Client: Which two sequences are we starting from?

Consultant: The target is a response regulator from Thermus, possibly only one domain of it; such proteins typically relay signals in bacteria. Its sequence is: MRWAWVVDDSPERYEVLGLFLQSRWGVEAVRFSPEVPEDFGEAWVVSLDYHLAGCTALEALKRLPPERLAGRLYVVHSTAGLEATLLEDWLRKQGLEVIRYPYTLIRMEVRPKRRLGRSGPVQPPG
The binder is a 66-residue minibinder, and its starting sequence is: SILAAFLAEVAEALAREGAAEGTEVEVRLVTNPEGYRETPFRVRGSRRAKRIYRRTLRRFLRRFYQ

The two are predicted to dock like this:
Amino acid sequence: MRWAWVVDDSPERYEVLGLFLQSRWGVEAVRFSPEVPEDFGEAWVVSLDYHLAGCTALEALKRLPPERLAGRLYVVHSTAGLEATLLEDWLRKQGLEVIRYPYTLIRMEVRPKRRLGRSGPVQPPG
Amino acid sequence: SILAAFLAEVAEALAREGAAEGTEVEVRLVTNPEGYRETPFRVRGSRRAKRIYRRTLRRFLRRFYQ
């Protein structure tokens, strides 16, 4: 099964991140945790915020054995510009495949921004 | 929830195109046996039902809502 893991301590983002990851990479399930787990298992894609409760994603990832990081795509969805760059650069330095896709952009792709249709139904985001 | 809105749109599309019978869709946020929050994104059915599902997903992601 192709699945993704989202690390983010803001549960209100989970549904948006899940739909995005399914649409972009065709994953069949998405798992969420507020912290970096000890092992991402066979996750195909890992999507990371930077600021977590108690530590940063970068700090937590540095504590993992390198073999547990290998073999998957990393998405940095943090909106903290400098911090996201630090995480992205570190992941690349480890030889990992990484892209940056800030949550604010993800949210715009999953939720409507404005009512643009003049004749269609108009449904505000929550 | 946004997943509930998506699922409703999938169900409507399947019904409108005559592909609802024999199709199962699994999309909701649950807690798995290990205690993690998890969302399956599965459709079981004909190739046509799967195409309708994916088309609906793309449309849902690009539509504006209230």
């Amino acid at each position: 099964m192709r699945w993704a893991w989202v690390v983010d301590d803001s549960p209100e983002r989970y549904e948006v991140l899940g739909l995005f990851l399914q649409s972009r990479w065709g994953v069949e399930a998405v798992r969420f945790s507020p912290e970096v787990p000890e092992d991402f298992g066979e996750a195909w894609v890992v999507s990371l915020d930077y600021h977590l409760a108690g530590c940063t994603a970068l700090e937590a990832l540095k504590r993992l054995p390198p073999e547990r990081l290998a073999g998957r795509l990393y998405v940095v969805h943090s909106t903290a510009g400098l911090e996201a760059t630090l995480l992205e650069d570190w992941l690349r330095k480890q030889g990992l495949e990484v892209i940056r896709y800030p949550y604010t952009l993800i949210r715009m792709e999953v939720r409507p921004k404005r009512r643009l249709g003049r004749s269609g139904p108009v449904q505000p985001p929550g | 929830s946004i997943l509930a809105a998506f699922l409703a749109e999938v169900a409507e599309a399947l019904a409108r195109e005559g592909a609802a019978e024999g199709t199962e869709v699994e999309v909701r946020l649950v807690t798995n046996p290990e205690g993690y929050r998890e969302t399956p994104f599965r459709v079981r059915g004909s190739r046509r039902a799967k195409r309708i599902y994916r088309r609906t997903l793309r449309r849902f992601l690009r539509r504006f809502y209230q």

Client: Where does the binder sit?

Consultant: It covers a target helix and the strand beside it. On the helix side, the binder's Leu3, Phe6, Phe41, Phe60 and Leu61 gather around target Leu19, while Tyr53 hydrogen-bonds to target Gln22. On the strand side, binder strand 2 pairs backbone to backbone with target residues 28 to 32, and Glu34 and Glu38 form salt bridges with target Arg31. All of this, structures and binding effects alike, is computed; none of it is measured.

Client: Take F60A first, in helix 2 of the binder. How does it compare with the starting design, our first reference?

Consultant: Its predicted affinity is far lower, so the reference stays. Phe60 lies against target Leu19, and the model gives no trustworthy pose for the variant. Alanine probably leaves too little hydrophobic surface to cover that leucine.

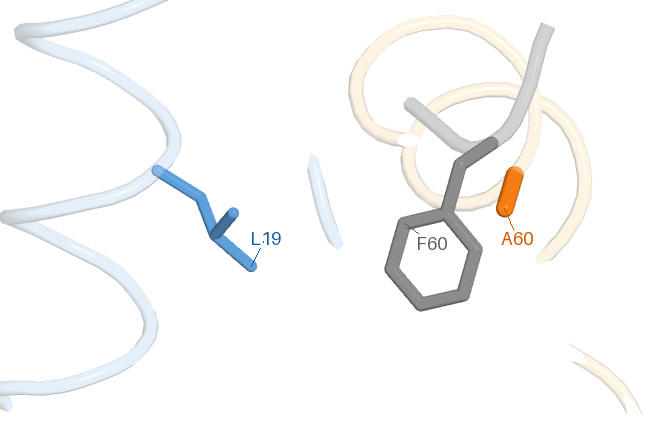
F60A, with the old side chain in gray, the new one in orange and target Leu19 in blue. Dashes in these pictures mark polar contacts in a single prediction; only those that persist from model to model count as bonds in the text.

Client: What about Y53F, also in helix 2?

Consultant: Predicted affinity is again far lower, and the change is dropped. Tyr53 both touches target Gln22 and hydrogen-bonds to it. Phenylalanine keeps the ring but has no hydroxyl, so the lost hydrogen bond is the likely cause. The variant's own pose is too uncertain to read.

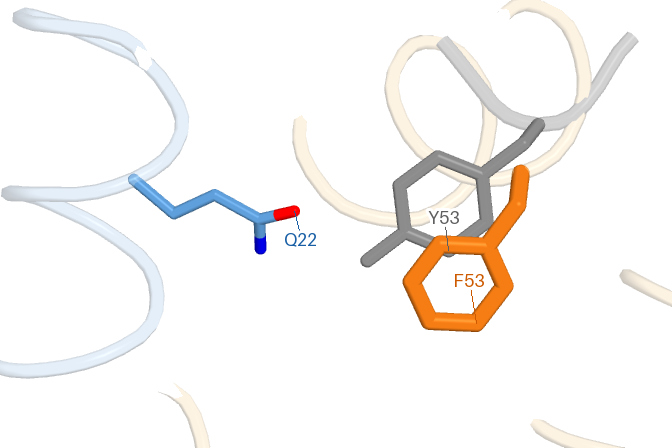
Y53F, shown beside target Gln22.

Client: And F41W, in binder strand 2?

Consultant: This one has lower predicted affinity than the reference, which stands. Phe41 nestles among target Gly18, Leu19, Gln22 and Val30, and its backbone pairs with Glu28. Tryptophan is also aromatic but bulkier, and may be too large for this spot; without a reliable pose, that remains a guess.

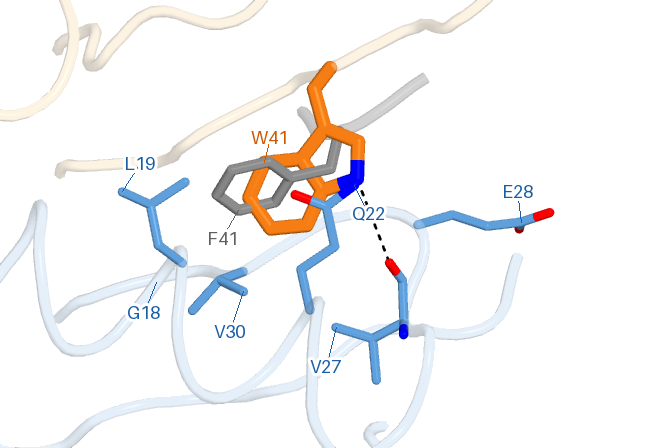
F41W, with target Gly18, Leu19, Gln22, Val27, Glu28 and Val30.

Client: Next is E38L, in the same strand.

Consultant: The variant's predicted affinity is far lower, so Glu38 remains. That glutamate forms a salt bridge with target Arg31. Leucine carries no charge and cannot replace it, which plausibly explains the drop, though the model settles on no dependable pose.

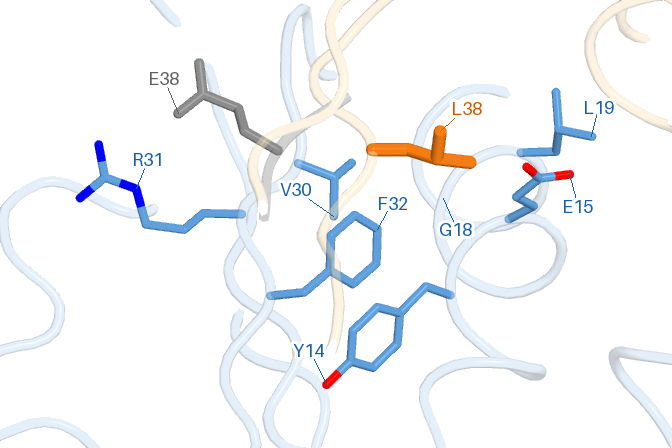
E38L, near target Tyr14, Glu15, Gly18, Leu19, Val30, Arg31 and Phe32.

Client: Does Y65L, near the end of helix 2, change anything?

Consultant: Hardly: predicted affinity is about the same, and the change is not carried forward. Tyr65 has no lasting contact with the target in the reference. Leucine does touch target Glu109, but a hydrophobic side chain probably gains little from a charged one.

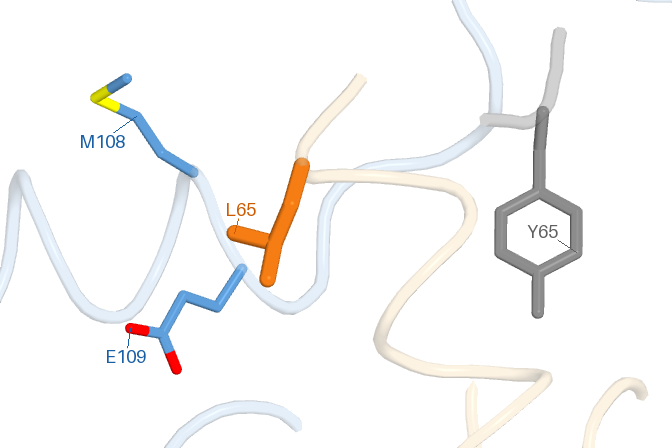
Y65L, with target Met108 and Glu109.

Client: Then E34D, in the loop before strand 2. The charge is kept.

Consultant: Even so, predicted affinity is far lower, and the reference is unchanged. Glu34 forms a salt bridge with target Arg31. Aspartate has the same charge on a shorter side chain, so charge alone cannot account for the loss. With no firm pose for the variant, the contacts leave the result unexplained.

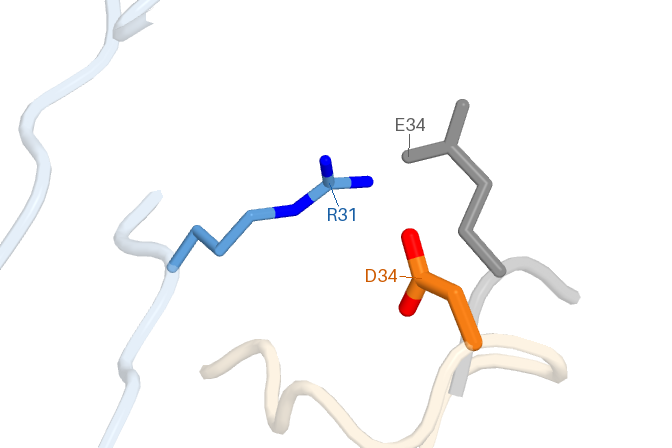
E34D, opposite target Arg31.

Client: Back to position 38, this time with E38R.

Consultant: Predicted affinity is far lower here too, and Glu38 stays. The change swaps a negative partner of target Arg31 for a positive side chain, so repulsion probably replaces attraction. Once more, the model cannot place the variant with confidence.

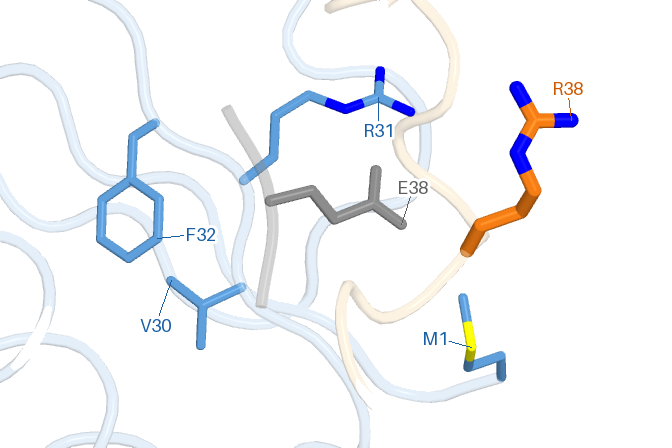
E38R, with target Met1, Val30, Arg31 and Phe32.

Client: How does R37A do, one residue earlier in the strand?

Consultant: It has lower predicted affinity, so Arg37 is kept. Arg37 lies along two target aromatics, Tyr14 and Phe32, and its backbone pairs with Phe32. Alanine could still pair through its backbone, but it gives up most of the side chain, and that lost coverage is the likely cost. No clear pose is available to check this.

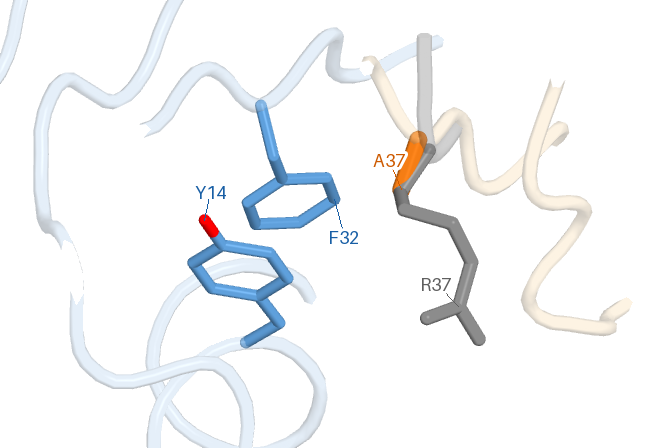
R37A, with target Tyr14 and Phe32.

Client: Now I2L, at the start of helix 1.

Consultant: Predicted affinity is lower, and the reference holds. Ile2 touches target Glu15 and hydrogen-bonds to it through its own backbone. Leucine is just as hydrophobic and the same size, differing only in where it branches. Shape may matter here, but the variant's pose is too unsure to show how.

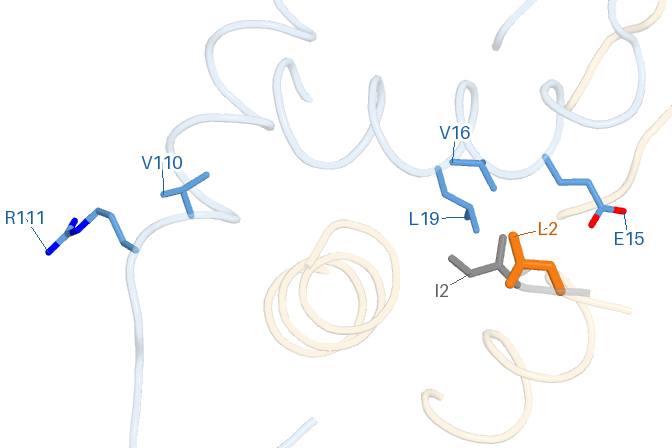
I2L, with target Glu15, Val16, Leu19, Val110 and Arg111.

Client: And its neighbour, L3M?

Consultant: That variant's predicted affinity is far lower, so Leu3 remains. Leu3 contacts target Glu15 and Leu19. Methionine is also hydrophobic, though longer and more flexible, and nothing in the contacts explains so large a drop. The variant has no well-defined pose either.

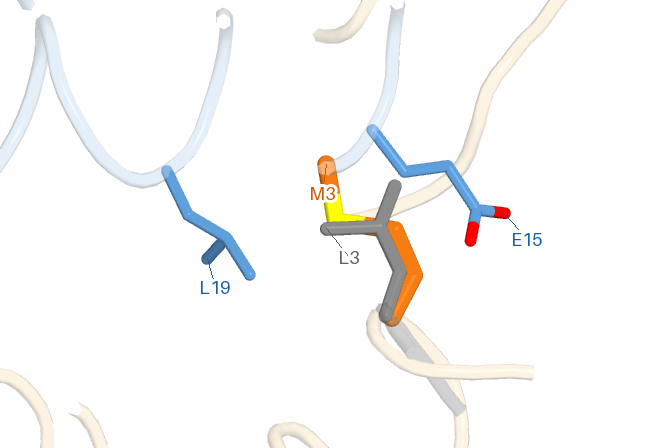
L3M, with target Glu15 and Leu19.

Client: What does T39I do, in the middle of strand 2?

Consultant: Predicted affinity is far higher, and T39I becomes part of the reference. Thr39 contributes only backbone pairing with target Val30. Ile39 keeps that pairing and also rests against target Phe32, while binder Phe60 gains contact with Pro112. Swapping a small, partly polar side chain for a larger hydrophobic one probably suits the aromatic Phe32.

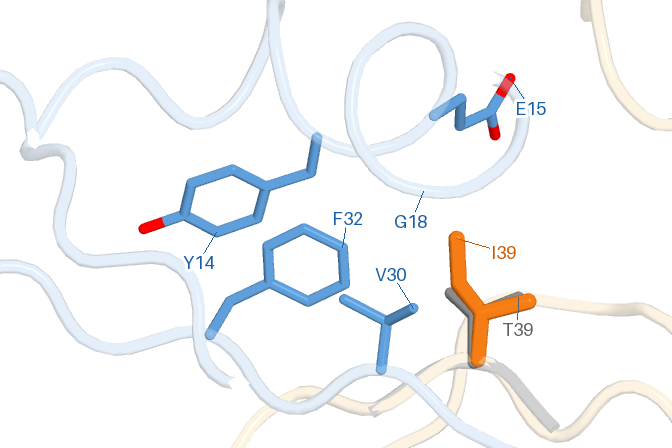
T39I, with target Tyr14, Glu15, Gly18, Val30 and Phe32.

Client: With Ile39 in place, what happens if E34D is tried again?

Consultant: This time predicted affinity is about the same as the reference, so Glu34 is retained. Asp34 forms the same salt bridge with target Arg31, which fits the lack of change. Elsewhere, binder Phe64 reaches target Glu109, and binder Arg62 comes up against target Arg111, a pairing of like charges. The earlier drop therefore depended on the surrounding design, not on aspartate alone.

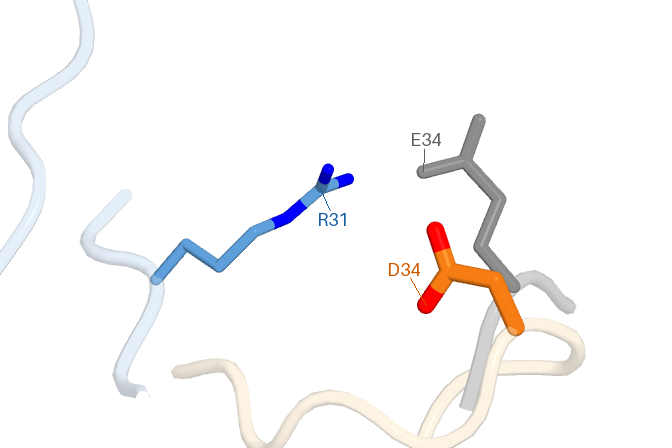
E34D on the reference carrying T39I, with target Arg31.

Client: Next to Ile39 is a proline. What does P40I do?

Consultant: It has higher predicted affinity, so the reference now carries both T39I and P40I. Pro40 makes only slight contact with target Glu28 and Ala29, whereas Ile40 lies against target Trp3. A hydrophobic side chain meeting an aromatic one is a plausible source of the gain. The pose also shifts, however: binder Leu57 gains Leu19 and Ile2 gains Val16, while Ser1 loses its hydrogen bond to Glu15 and Phe41 loses Val30. The benefit may not come from Trp3 alone.

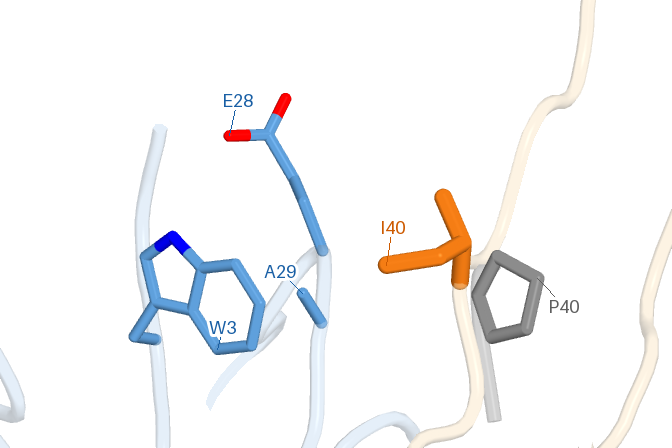
P40I, with target Trp3, Glu28 and Ala29.

Client: Against that reference, how does L3Q compare?

Consultant: Far lower predicted affinity, so Leu3 stays. In the reference, Leu3 touches target Glu15 and Leu19, and its backbone hydrogen-bonds to Glu15. Gln3 keeps only the contact with Glu15. Contacts also vanish farther away, including the salt bridge between binder Glu34 and target Arg31. A polar side chain is probably a poor partner for Leu19.

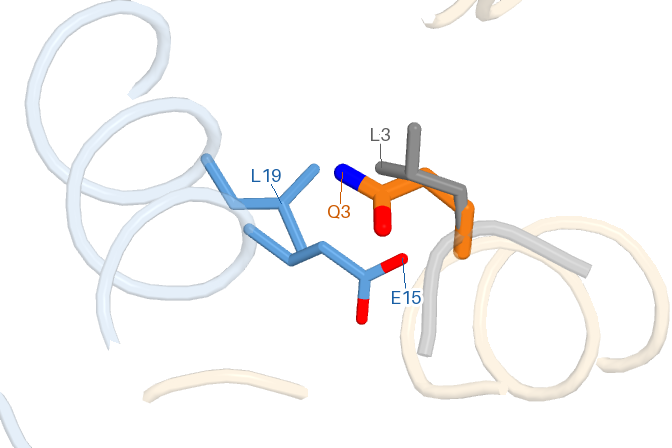
L3Q, with target Glu15 and Leu19.

Client: And F64V, toward the end of helix 2?

Consultant: Predicted affinity is about the same, and the reference keeps Phe64. That residue touches target Arg107 and pairs through its backbone with Met108. Val64 has no lasting contact with the target at all, so those interactions seem to add little to the prediction.

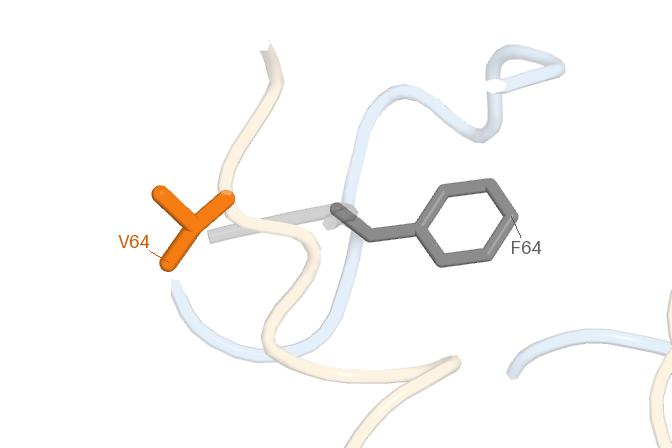
F64V, where no target residue is close enough to be drawn.

Client: Consider F6Y, in helix 1, which adds a single hydroxyl.

Consultant: Predicted affinity is lower, and Phe6 remains. Both side chains touch target Leu19, so that contact survives, but binder Ile2 no longer touches Glu15. The added hydroxyl may be unwelcome beside a hydrophobic leucine.

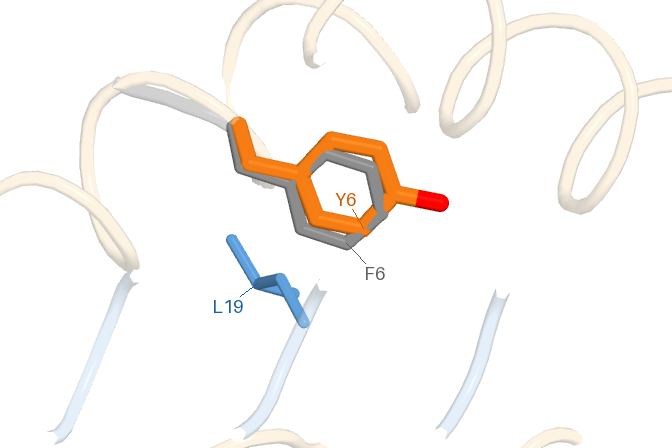
F6Y, with target Leu19.

Client: Finally, F41N, at the strand position where tryptophan was tried.

Consultant: The variant has far lower predicted affinity, so Phe41 stays. Asn41 keeps its backbone pairing with target Glu28, and its side chain adds a hydrogen bond to that residue's backbone. It loses Gly18 and Leu19, though, and the pose shifts. The extra hydrogen bond apparently does not make up for the missing hydrophobic contact.

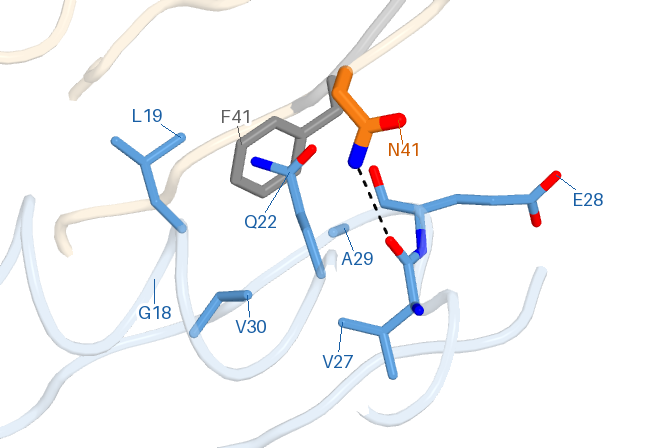
F41N, with target Gly18, Leu19, Gln22, Val27, Glu28, Ala29 and Val30.

Client: Which design is best overall?

Consultant: The starting design with T39I/P40I. Its predicted affinity is far higher than the starting design's, and its modelled interface is confident. Whether it binds in reality is unknown.

The best design's sequence is: SILAAFLAEVAEALAREGAAEGTEVEVRLVTNPEGYREIIFRVRGSRRAKRIYRRTLRRFLRRFYQ

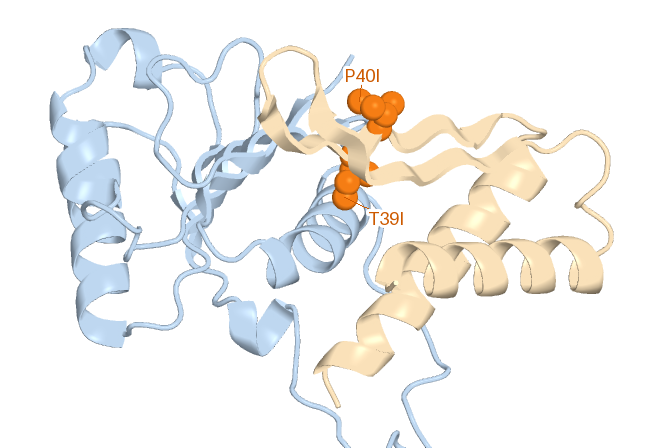
The whole complex, target in pale blue and binder in pale orange, with the side chains that differ from the start as orange spheres.

Client: So what does this target want from a binder?

Consultant: The predictions favor three things. The first is a hydrophobic cluster around target Leu19. Phe60 should stay large, Phe6 should stay free of a hydroxyl, and Leu3 tolerates neither methionine nor glutamine. Phe41 seems to need its own size and character, since both a bulkier aromatic and a small polar residue do worse. Ile2, beside Glu15, is also best left alone, though the reason is unclear.

The second is the right polar partners. Position 38 needs a negative charge facing target Arg31; a neutral or positive side chain there is predicted to be costly. Position 34 also suits an acid. Glutamate is the safer choice, because aspartate matches it only once Ile39 is present. Tyr53 should keep the hydroxyl that lets it bond with Gln22, and Arg37 should keep a long side chain over Tyr14 and Phe32.

The third is a strand that uses its side chains as well as its backbone. Isoleucine at 39 meets Phe32, and isoleucine at 40 meets Trp3; each raises predicted affinity when added, although the second also shifts the pose.

The far end of helix 2 matters less: Y65L and F64V leave the prediction about where it was. What to avoid, then, is trimming or adding polarity around Leu19, and removing or reversing the negative charge opposite Arg31.